Substitutions in a minibinder against Ribonuclease T

The target is Ribonuclease T from Alphaproteobacteria, or possibly one domain of it. The site spans helices, strands and loops, mixing many arginines and lysines with a few aromatic and aliphatic side chains. The binder is a helical miniprotein of 88 residues. All structures here are predicted, and every change in binding is computed from them rather than measured.

Target sequence: MKVMRRLQVMIVALMALIGTDLTQSLAQTKSVKTGAEPGQFDFYVLALSWSPAYCANGGDKRSPEQCQLGAQKGFVVHGLWPQYEKGYPISCPTDRKDLPKSSFEKAASIFPDLKLATYEWRRHGSCSGLDPDLYLDAVATARDRVKVPVSLEPSKAPLASDAKPSPSEIEKNFSEANPGLQPSMISVSCRKAVLREVRICFTKDLKEFRTCPEVDRSGCRSDQVSIVLPQ

Starting binder, the first baseline: MSGSYDLYEAVASLAERMGENVILVMDILEDAAMKVEEYEAENGKPSFESVRSMVREVASDEEYSNEAVIDAIERAIAAEVFGDDDVQ

Predicted structure:
């Protein structure tokens, strides 16, 4: 009787734990979905990588053209990512698994290197519902709609070498440079409190900025962000 | 089973269940996957040890140390590199 009651309690406790885990799993929306139907998404994220930080952190081996002395432009295109309101699709079905060679010249004019463009097409561009050339045009459209604040545009003004802005200050500077861009529509990504990239949320047609709570909440948690200078 | 197997969803789900930063975890996975693809293009198919090394380099660069999640990332990328052979 005692042994059976203890076993019954342990079984009930295990069933409760399993039930709780299953309930939590069922209540939680999958944040990433493979094989989703292309073109079925809610908005875009444009990711702009801060080239000097990328190059200082091993990027010079992966992308020599971007990282040569005098070649570091500041923000460069990382990608344009179809998103759900919560989570995002990746690696969607396409008859063009790889970026076709006919698109290579256009891709190289938009992305810092062709290897990145090919990867970004396969993982993210494939989910846009656009053909490769139209996807690349969409990336260029999003890039061209963002005005980089002068404080982060080394081609226009020297960067302040001692500035350590907060993520919120960086977002505010972007908002001031871009009519209709609010801080809730942009996220600053950092690594070891160093500026890595900014992520800007667009409507699906790329005509307007929009809020993106999940992306905004995932941003840099540091109070101050160091900015690597271009070399 | 029915063709290619993609564990990227499973990595995201694990990170969610563990209360990890899912976007950071997926950033690490995608950076490592791109690094592995670049390796393959230049050197041919990597060993599992090379995949593991590349994943751990990216995780270390992000100061990310959750071993269960890192192991899941390694498995997801390894399945991408080697999994088609197992399905045939």
């Amino acid at each position: 009787m005692k042994v059976m009651r203890r076993l019954q309690v342990m079984i009930v406790a295990l069933m409760a734990l399993i039930g709780t885990d299953l309930t939590q799993s069922l209540a939680q929306t999958k944040s990433v979905k493979t094989g989703a139907e292309p073109g079925q998404f809610d908005f875009y994220v444009l990711a702009l990588s801060w080239s000097p930080a990328y190059c200082a952190n091993g990027g010079d081996k992966r992308s020599p053209e971007q990282c040569q002395l005098g070649a570091q432009k500041g923000f460069v295109v990382h990608g344009l990512w179809p998103q759900y309101e919560k989570g995002y699709p990746i690696s969607c079905p396409t008859d063009r698994k790889d970026l076709p060679k006919s698109s290579f010249e256009k891709a190289a004019s938009i992305f810092p290197d062709l290897k990145l463009a090919t990867y970004e097409w396969r993982r993210h561009g494939s989910c846009s519902g656009l053909d490769p050339d139209l996807y690349l045009d969409a990336v260029a459209t999003a890039r061209d709609r963002v005005k980089v604040p002068v404080s982060l545009e080394p081609s226009k003004a020297p960067l302040a070498s001692d500035a350590k802005p907060s993520p919120s200050e960086i977002e505010k500077n972007f908002s001031e440079a871009n009519p209709g861009l609010q801080p809730s529509m942009i996220s600053v990504s950092c690594r070891k409190a160093v500026l890595r990239e900014v992520r800007i949320c667009f409507t699906k047609d790329l005509k307007e900025f929009r809020t993106c709570p999940e992306v905004d909440r995932s941003g840099c948690r540091s109070d101050q962000v160091s900015i690597v200078l271009p070399q | 089973m029915s063709g290619s197997y993609d564990l990227y969803e499973a990595v995201a789900s694990l990170a969610e269940r563990m209360g990890e930063n899912v976007i950071l975890v997926m950033d690490i996975l995608e950076d490592a996957a791109m690094k592995v693809e670049e390796y393959e293009a230049e050197n041919g198919k990597p060993s599992f040890e090379s995949v593991r090394s590349m994943v751990r380099e990216v995780a270390s660069d992000e100061e990310y140390s959750n071993e269960a999640v890192i192991d899941a990332i390694e498995r997801a990328i390894a399945a991408e590199v080697f999994g088609d052979d197992d399905v045939q």

The first candidate carries Glu30Phe and Glu38Lys, both in binder helix 2. Glu30 hydrogen-bonds with the target's Tyr119 and His124 and lies near the like-charged Glu120, while Glu38 rests against target Lys115. With both applied, predicted binding is greatly reduced. The variant cannot be placed reliably on the target. Removing acids that face a basic surface is a plausible cause, but the two effects cannot be separated.

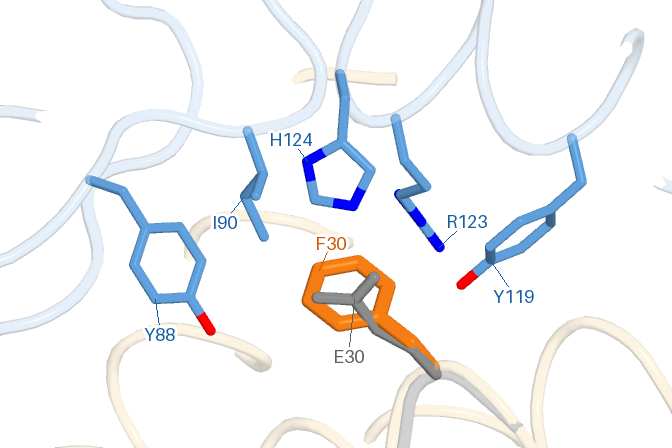
Glu30Phe overlaid on the earlier pose, with the old side chain gray, the new one orange, and target residues including Tyr119, Arg123 and His124 blue. The close-ups each come from a single predicted structure, whose polar contacts are dashed; the text follows the consensus of the predictions, so the two can differ.

Asp6Leu replaces a helix 1 acid that lies against target Thr34. The substitution is computed to be binding-neutral and is not kept. Leucine only grazes Thr34, while elsewhere binder Asp61 gains a hydrogen bond to target Arg191 and binder Glu62 loses its salt bridge there. Position 6 seems peripheral.

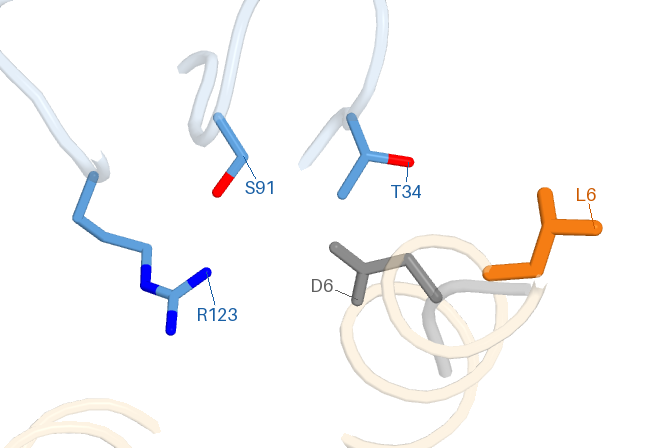
Asp6Leu with target Thr34, Ser91 and Arg123.

Glu9Tyr in helix 1 comes paired with Glu80Ile in helix 4. Glu9 contacts target Lys33 and hydrogen-bonds to Thr34, and Glu80 forms a salt bridge with target Arg123. Per the model, the pair probably lowers affinity sharply. No dependable bound arrangement emerges. Both substitutions trade a carboxylate for an uncharged, more hydrophobic group, and either could be responsible.

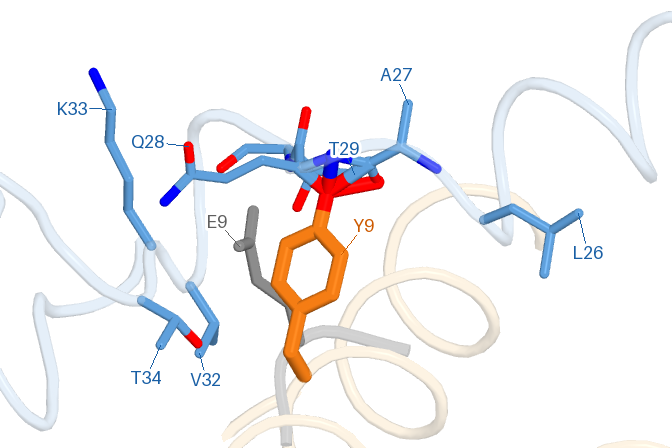
Glu9Tyr with target residues including Val32, Lys33 and Thr34.

Tyr8Phe removes the hydroxyl from a helix 1 residue that sits against target Ile90 and Arg123 and hydrogen-bonds to the latter. The predicted verdict on binding: greatly improved. This candidate becomes the baseline. Phenylalanine keeps both packing contacts without the hydrogen bond. Binder Glu16 now reaches target Thr29, binder Glu30 adds a hydrogen bond to Tyr119, and binder Asp31 moves its salt bridge from target Arg196 to Arg62. Perhaps the hydroxyl costs more to strip of water than it repays, or its removal lets the helices seat better.

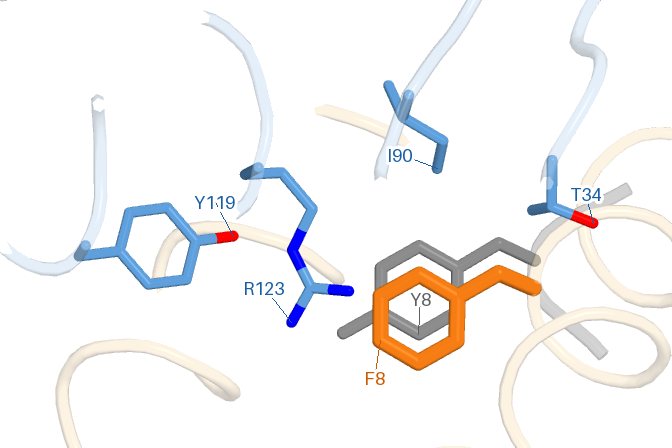
Tyr8Phe with target Thr34, Ile90, Tyr119 and Arg123.

Arg17Lys exchanges one basic residue for another at a helix 1 position with no lasting target contact. It leaves modelled binding essentially unchanged, and the baseline stands. Lysine finds no partner either. The contact between binder Glu16 and target Thr29 lapses, apparently at little cost.

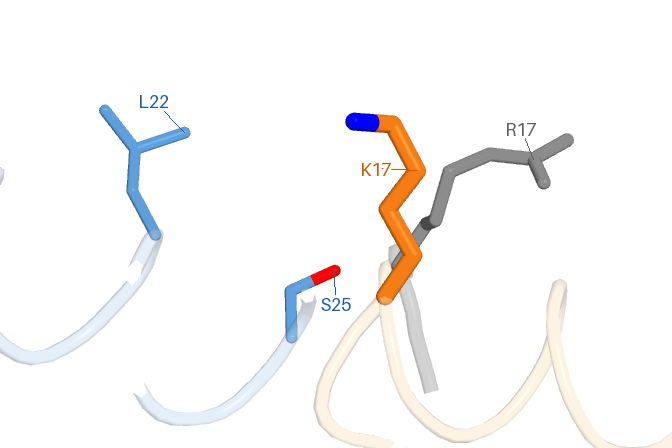
Arg17Lys with target Leu22 and Ser25.

Ala12Asp puts a carboxylate in helix 1 where a methyl group meets target Val32. With it applied, binding is expected to fall steeply. Aspartate hydrogen-bonds to target Ser31 and to the backbone of Ser31 and Val32, but binder Glu30 loses a hydrogen bond to Tyr119 and binder Asp31 its bridge to Arg62. A charge beside valine is probably costly, and the new local bonds seem not to offset the disturbance along helix 2.

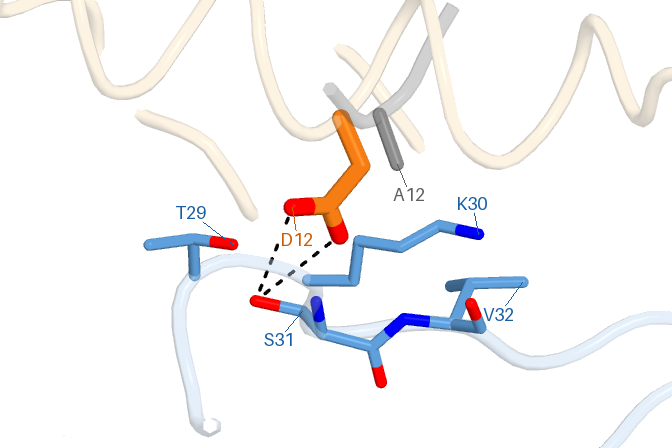
Ala12Asp with target Thr29, Lys30, Ser31 and Val32.

Glu16His alters the helix 1 residue that leans on target Thr29. It is a predicted loss for binding. Histidine still touches Thr29, and the hydrogen bond to target Thr34 passes from binder Glu9 to Asp6. These contacts do not clearly explain the result, though the missing negative charge may matter.

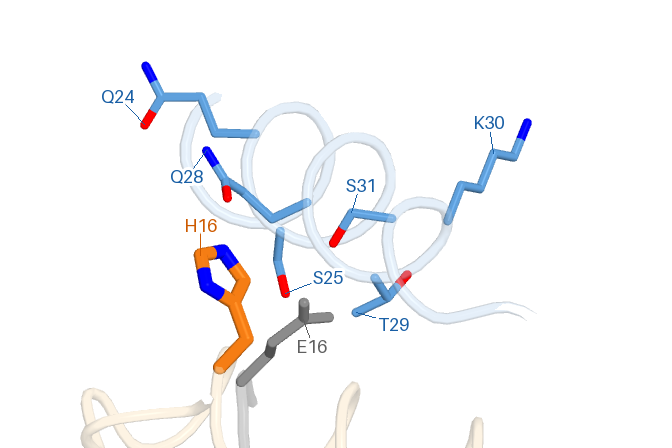
Glu16His with target residues including Gln28, Thr29 and Lys30.

The next candidate combines Glu9Tyr with Asn21Glu. Binder Glu9 engages target Lys33 and Thr34, while Asn21, in the loop before helix 2, just brushes target Arg221. According to the model, affinity probably drops a long way. Neither new residue holds a contact, the binder shifts, and its Met26 leaves target Val32. Both candidates containing Glu9Tyr fare badly, which casts suspicion on it, but it is never tested alone.

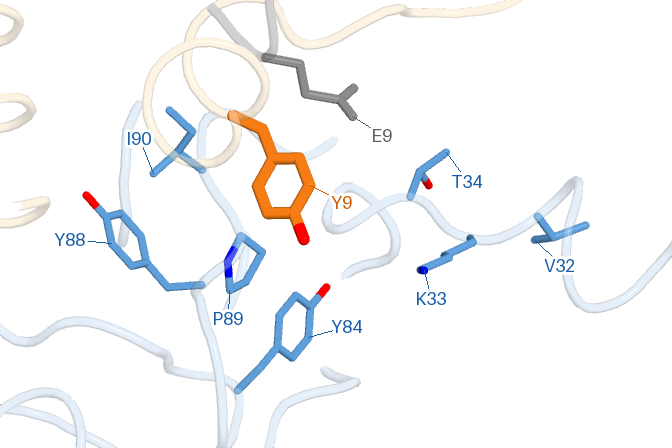
Glu9Tyr with target residues including Lys33, Thr34, Tyr88 and Ile90.

Glu16Ser shortens the helix 1 side chain that reaches target Thr29. The computed verdict on binding: worsened. Serine has no stable partner, and binder Glu38 stops packing against target Arg62. Since histidine keeps the Thr29 contact and also falls behind, the common factor is more likely the loss of glutamate's charge near a basic target.

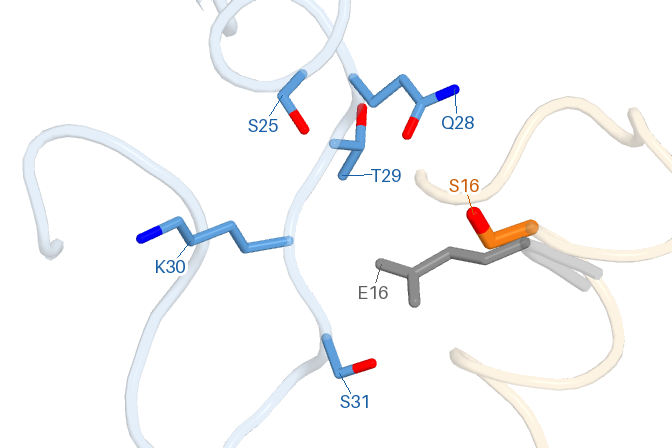
Glu16Ser with target residues including Thr29, Lys30 and Ser31.

Lys35Glu reverses the charge of a helix 2 residue lying against target Arg62. It weakens predicted binding severely. Glu35 does form a salt bridge with Arg62, as does binder Asp61, but binder Asp31 loses its own, and helix 1 gives up contacts with target Thr29 and Thr34. The acids may be competing for one arginine, so an attractive new pair need not improve the whole interface.

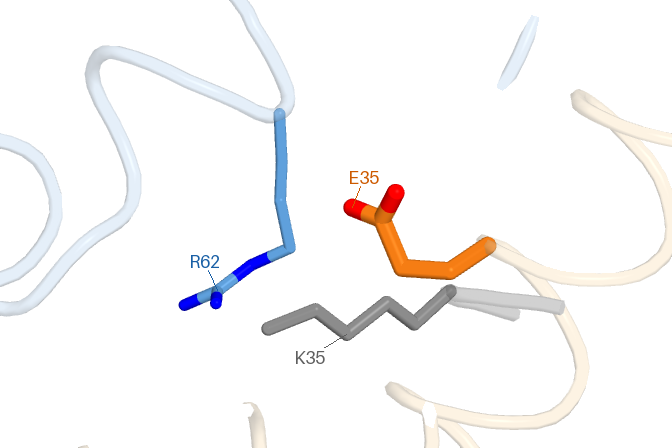
Lys35Glu with target Arg62.

Met26Leu introduces a branched side chain where helix 2 touches target Val32. With this substitution, modelled binding is much reduced. Leucine settles against target Tyr88 instead, and hydrogen bonds from binder Glu9 to Thr34 and binder Glu30 to Tyr119 disappear. Hydrophobicity alone seems insufficient here, and methionine's reach and flexibility probably matter.

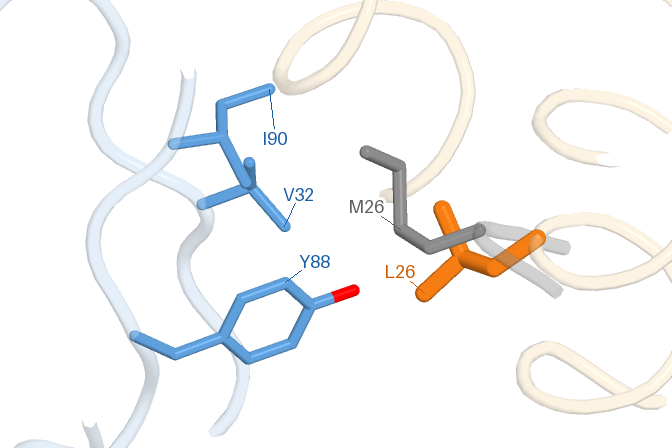
Met26Leu with target Val32, Tyr88 and Ile90.

Glu38Gly deletes a helix 2 side chain that contacts target Lys115 and forms a salt bridge with Arg62. It is a computed loss for binding. Glycine keeps neither contact, and binder Asp31 swings from target Arg62 to Arg196. The lost charge pair is a likely cause, and glycine may also loosen the helix.

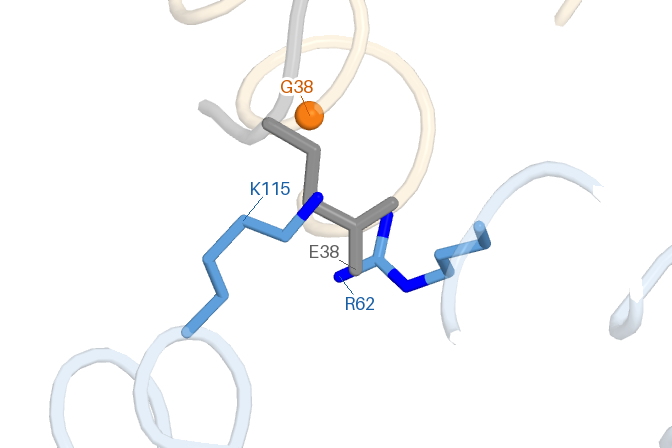
Glu38Gly with target Arg62 and Lys115.

Glu30Asp takes one methylene from the helix 2 acid that hydrogen-bonds to target Tyr119 and His124. Per the model, it probably lowers affinity by a large margin. Aspartate still bonds to Tyr119 but no longer to His124, and binder Asp31 trades target Arg62 for Arg196. With charge unchanged, side-chain length appears to be what counts.

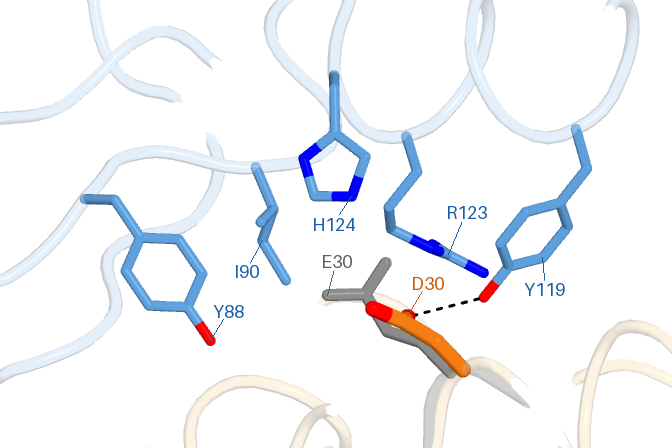
Glu30Asp with target residues including Tyr119, Arg123 and His124.

Glu42Ala removes an acid, far along helix 2, that pairs with target Lys115. The predicted verdict on binding: steady. The baseline is retained. Alanine makes no lasting contact, so this salt bridge looks dispensable, as solvent-exposed charge pairs often are.

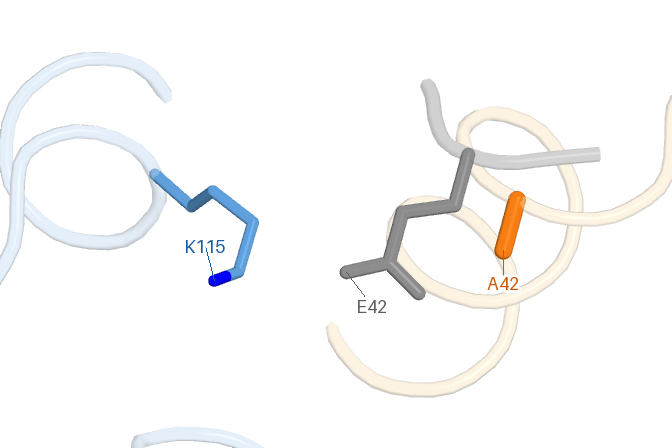
Glu42Ala with target Lys115.

Val22Ile and Glu62Phe arrive together. Val22, at the start of helix 2, only skims target Ser31, and Glu62 in helix 3 forms a salt bridge with target Arg191. The pair strengthens predicted binding and joins Tyr8Phe in the baseline. Ile22 fits against target Ser31, Lys86, Gly87 and Glu214, with a backbone hydrogen bond to Glu214, and Phe62 lies against target Arg191 and Arg196. The binder shifts, bringing its Asn21 to target Glu214 and Ser218 and its Ile23 to Tyr88, while its Phe8 leaves Ile90 and Arg123. Isoleucine may fill space better, and aromatic rings often stack well on arginine, but neither substitution can be credited separately.

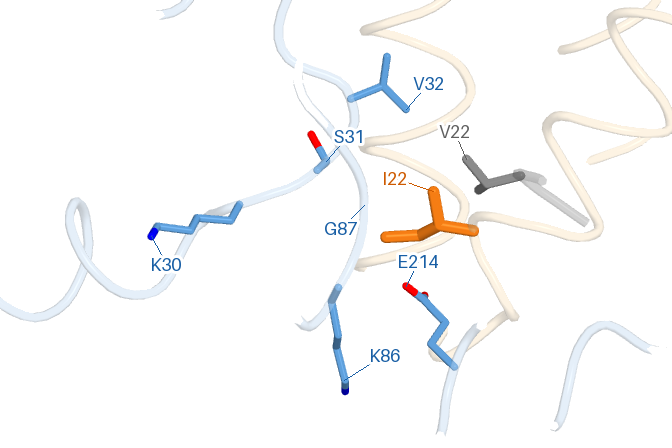
Val22Ile with target residues including Ser31, Lys86, Gly87 and Glu214.

Tyr5Asp replaces a helix 1 ring that makes only glancing contact with target Thr34. With it applied, binding is predicted to be maintained, and the substitution is not carried forward. Aspartate touches target Thr34 and Ile90, and binder Asp27 gains a salt bridge to target Arg196. Why these added contacts bring no gain is unclear.

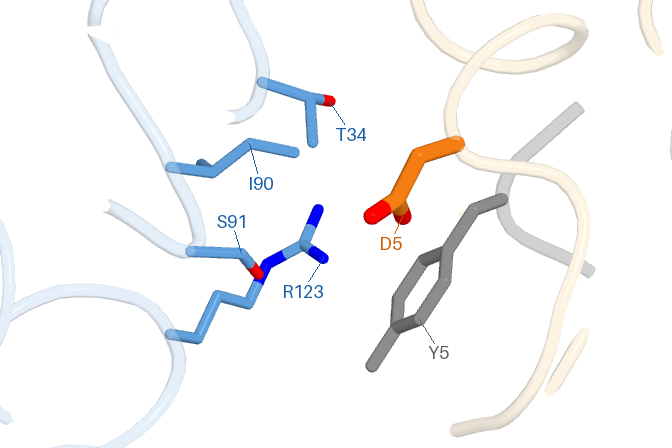
Tyr5Asp with target Thr34, Ile90, Ser91 and Arg123.

Val58Trp and Phe62Trp enlarge two helix 3 residues. Both originally contact target Arg191, and Phe62 also meets Arg196. Together they are a modelled loss for binding. Trp62 keeps both arginines, but Trp58 has no steady partner, binder Ile22 parts from target Glu214, and binder Asp31 loses its bridge to Arg196. Bulk from either tryptophan may lever the binder out of position.

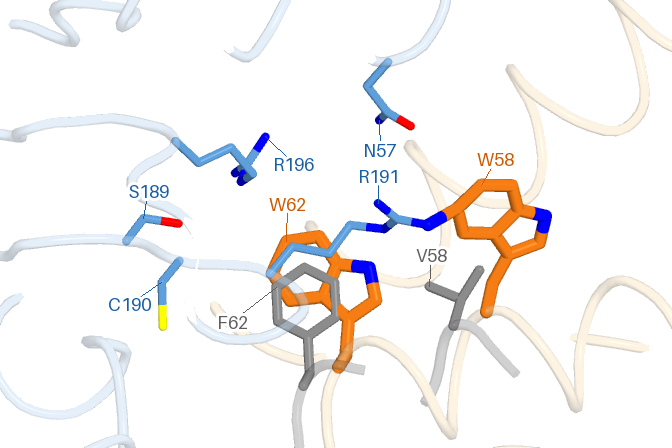
Val58Trp and Phe62Trp with target residues including Cys190, Arg191 and Arg196.

Gly19Asp adds a side chain in the loop after helix 1, where glycine has no regular contact with the target. It leaves computed binding about the same and is not adopted. Aspartate lightly touches target Lys86, and binder Glu9 stops packing against target Lys33. The position probably lies too near the edge to matter much.

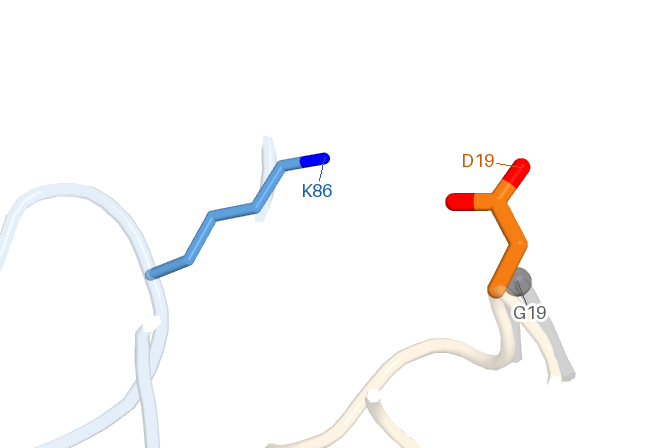
Gly19Asp with target Lys86.

The best design overall carries Tyr8Phe, Val22Ile and Glu62Phe. It is predicted to bind far better than the start, with a confidently modelled interface.

Final sequence: MSGSYDLFEAVASLAERMGENIILVMDILEDAAMKVEEYEAENGKPSFESVRSMVREVASDFEYSNEAVIDAIERAIAAEVFGDDDVQ

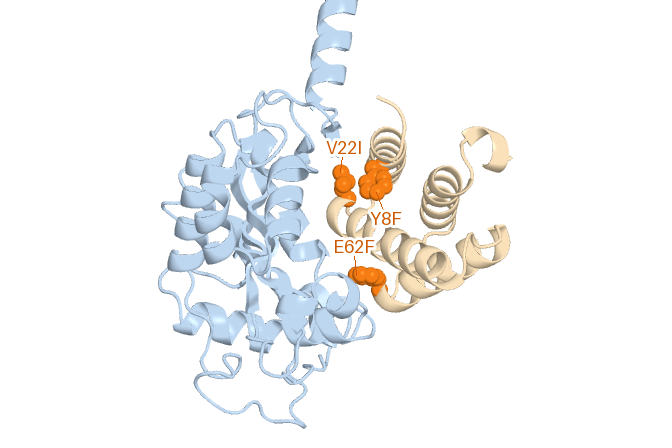
The final complex, with the target pale blue, the binder pale orange, and the side chains changed by Tyr8Phe, Val22Ile and Glu62Phe as orange spheres.

Against this target, the predictions favor a closely fitted nonpolar patch bordered by acids. On the binder, a small Ala12 and a flexible Met26 cover target Val32, Met26 and Ile23 meet target Tyr88, and Ile22 sits among target Ser31, Lys86 and Glu214. Ile22 is favored jointly with Phe62, which lies on target Arg191 and Arg196. Phenylalanine is preferred to tyrosine at position 8, although that comparison precedes the shift that takes the ring off its partners.

The predictions also favor keeping binder glutamates 16, 30 and 38, all tested before that shift, and probably Glu9 at target Thr34. In the final complex, binder Glu30 pairs with target Arg123 and binder Glu38 with target Arg62. Binder Asp27, Asp31, Glu37 and Asp61 form further salt bridges to target arginines, though none is tested by substitution. The changes to avoid are an acid at position 12 or 35, leucine at 26, a shorter acid at 30, glycine at 38, and paired tryptophans in helix 3. A new hydrogen bond or salt bridge is no guarantee of better predicted binding, especially when existing contacts are lost along the way.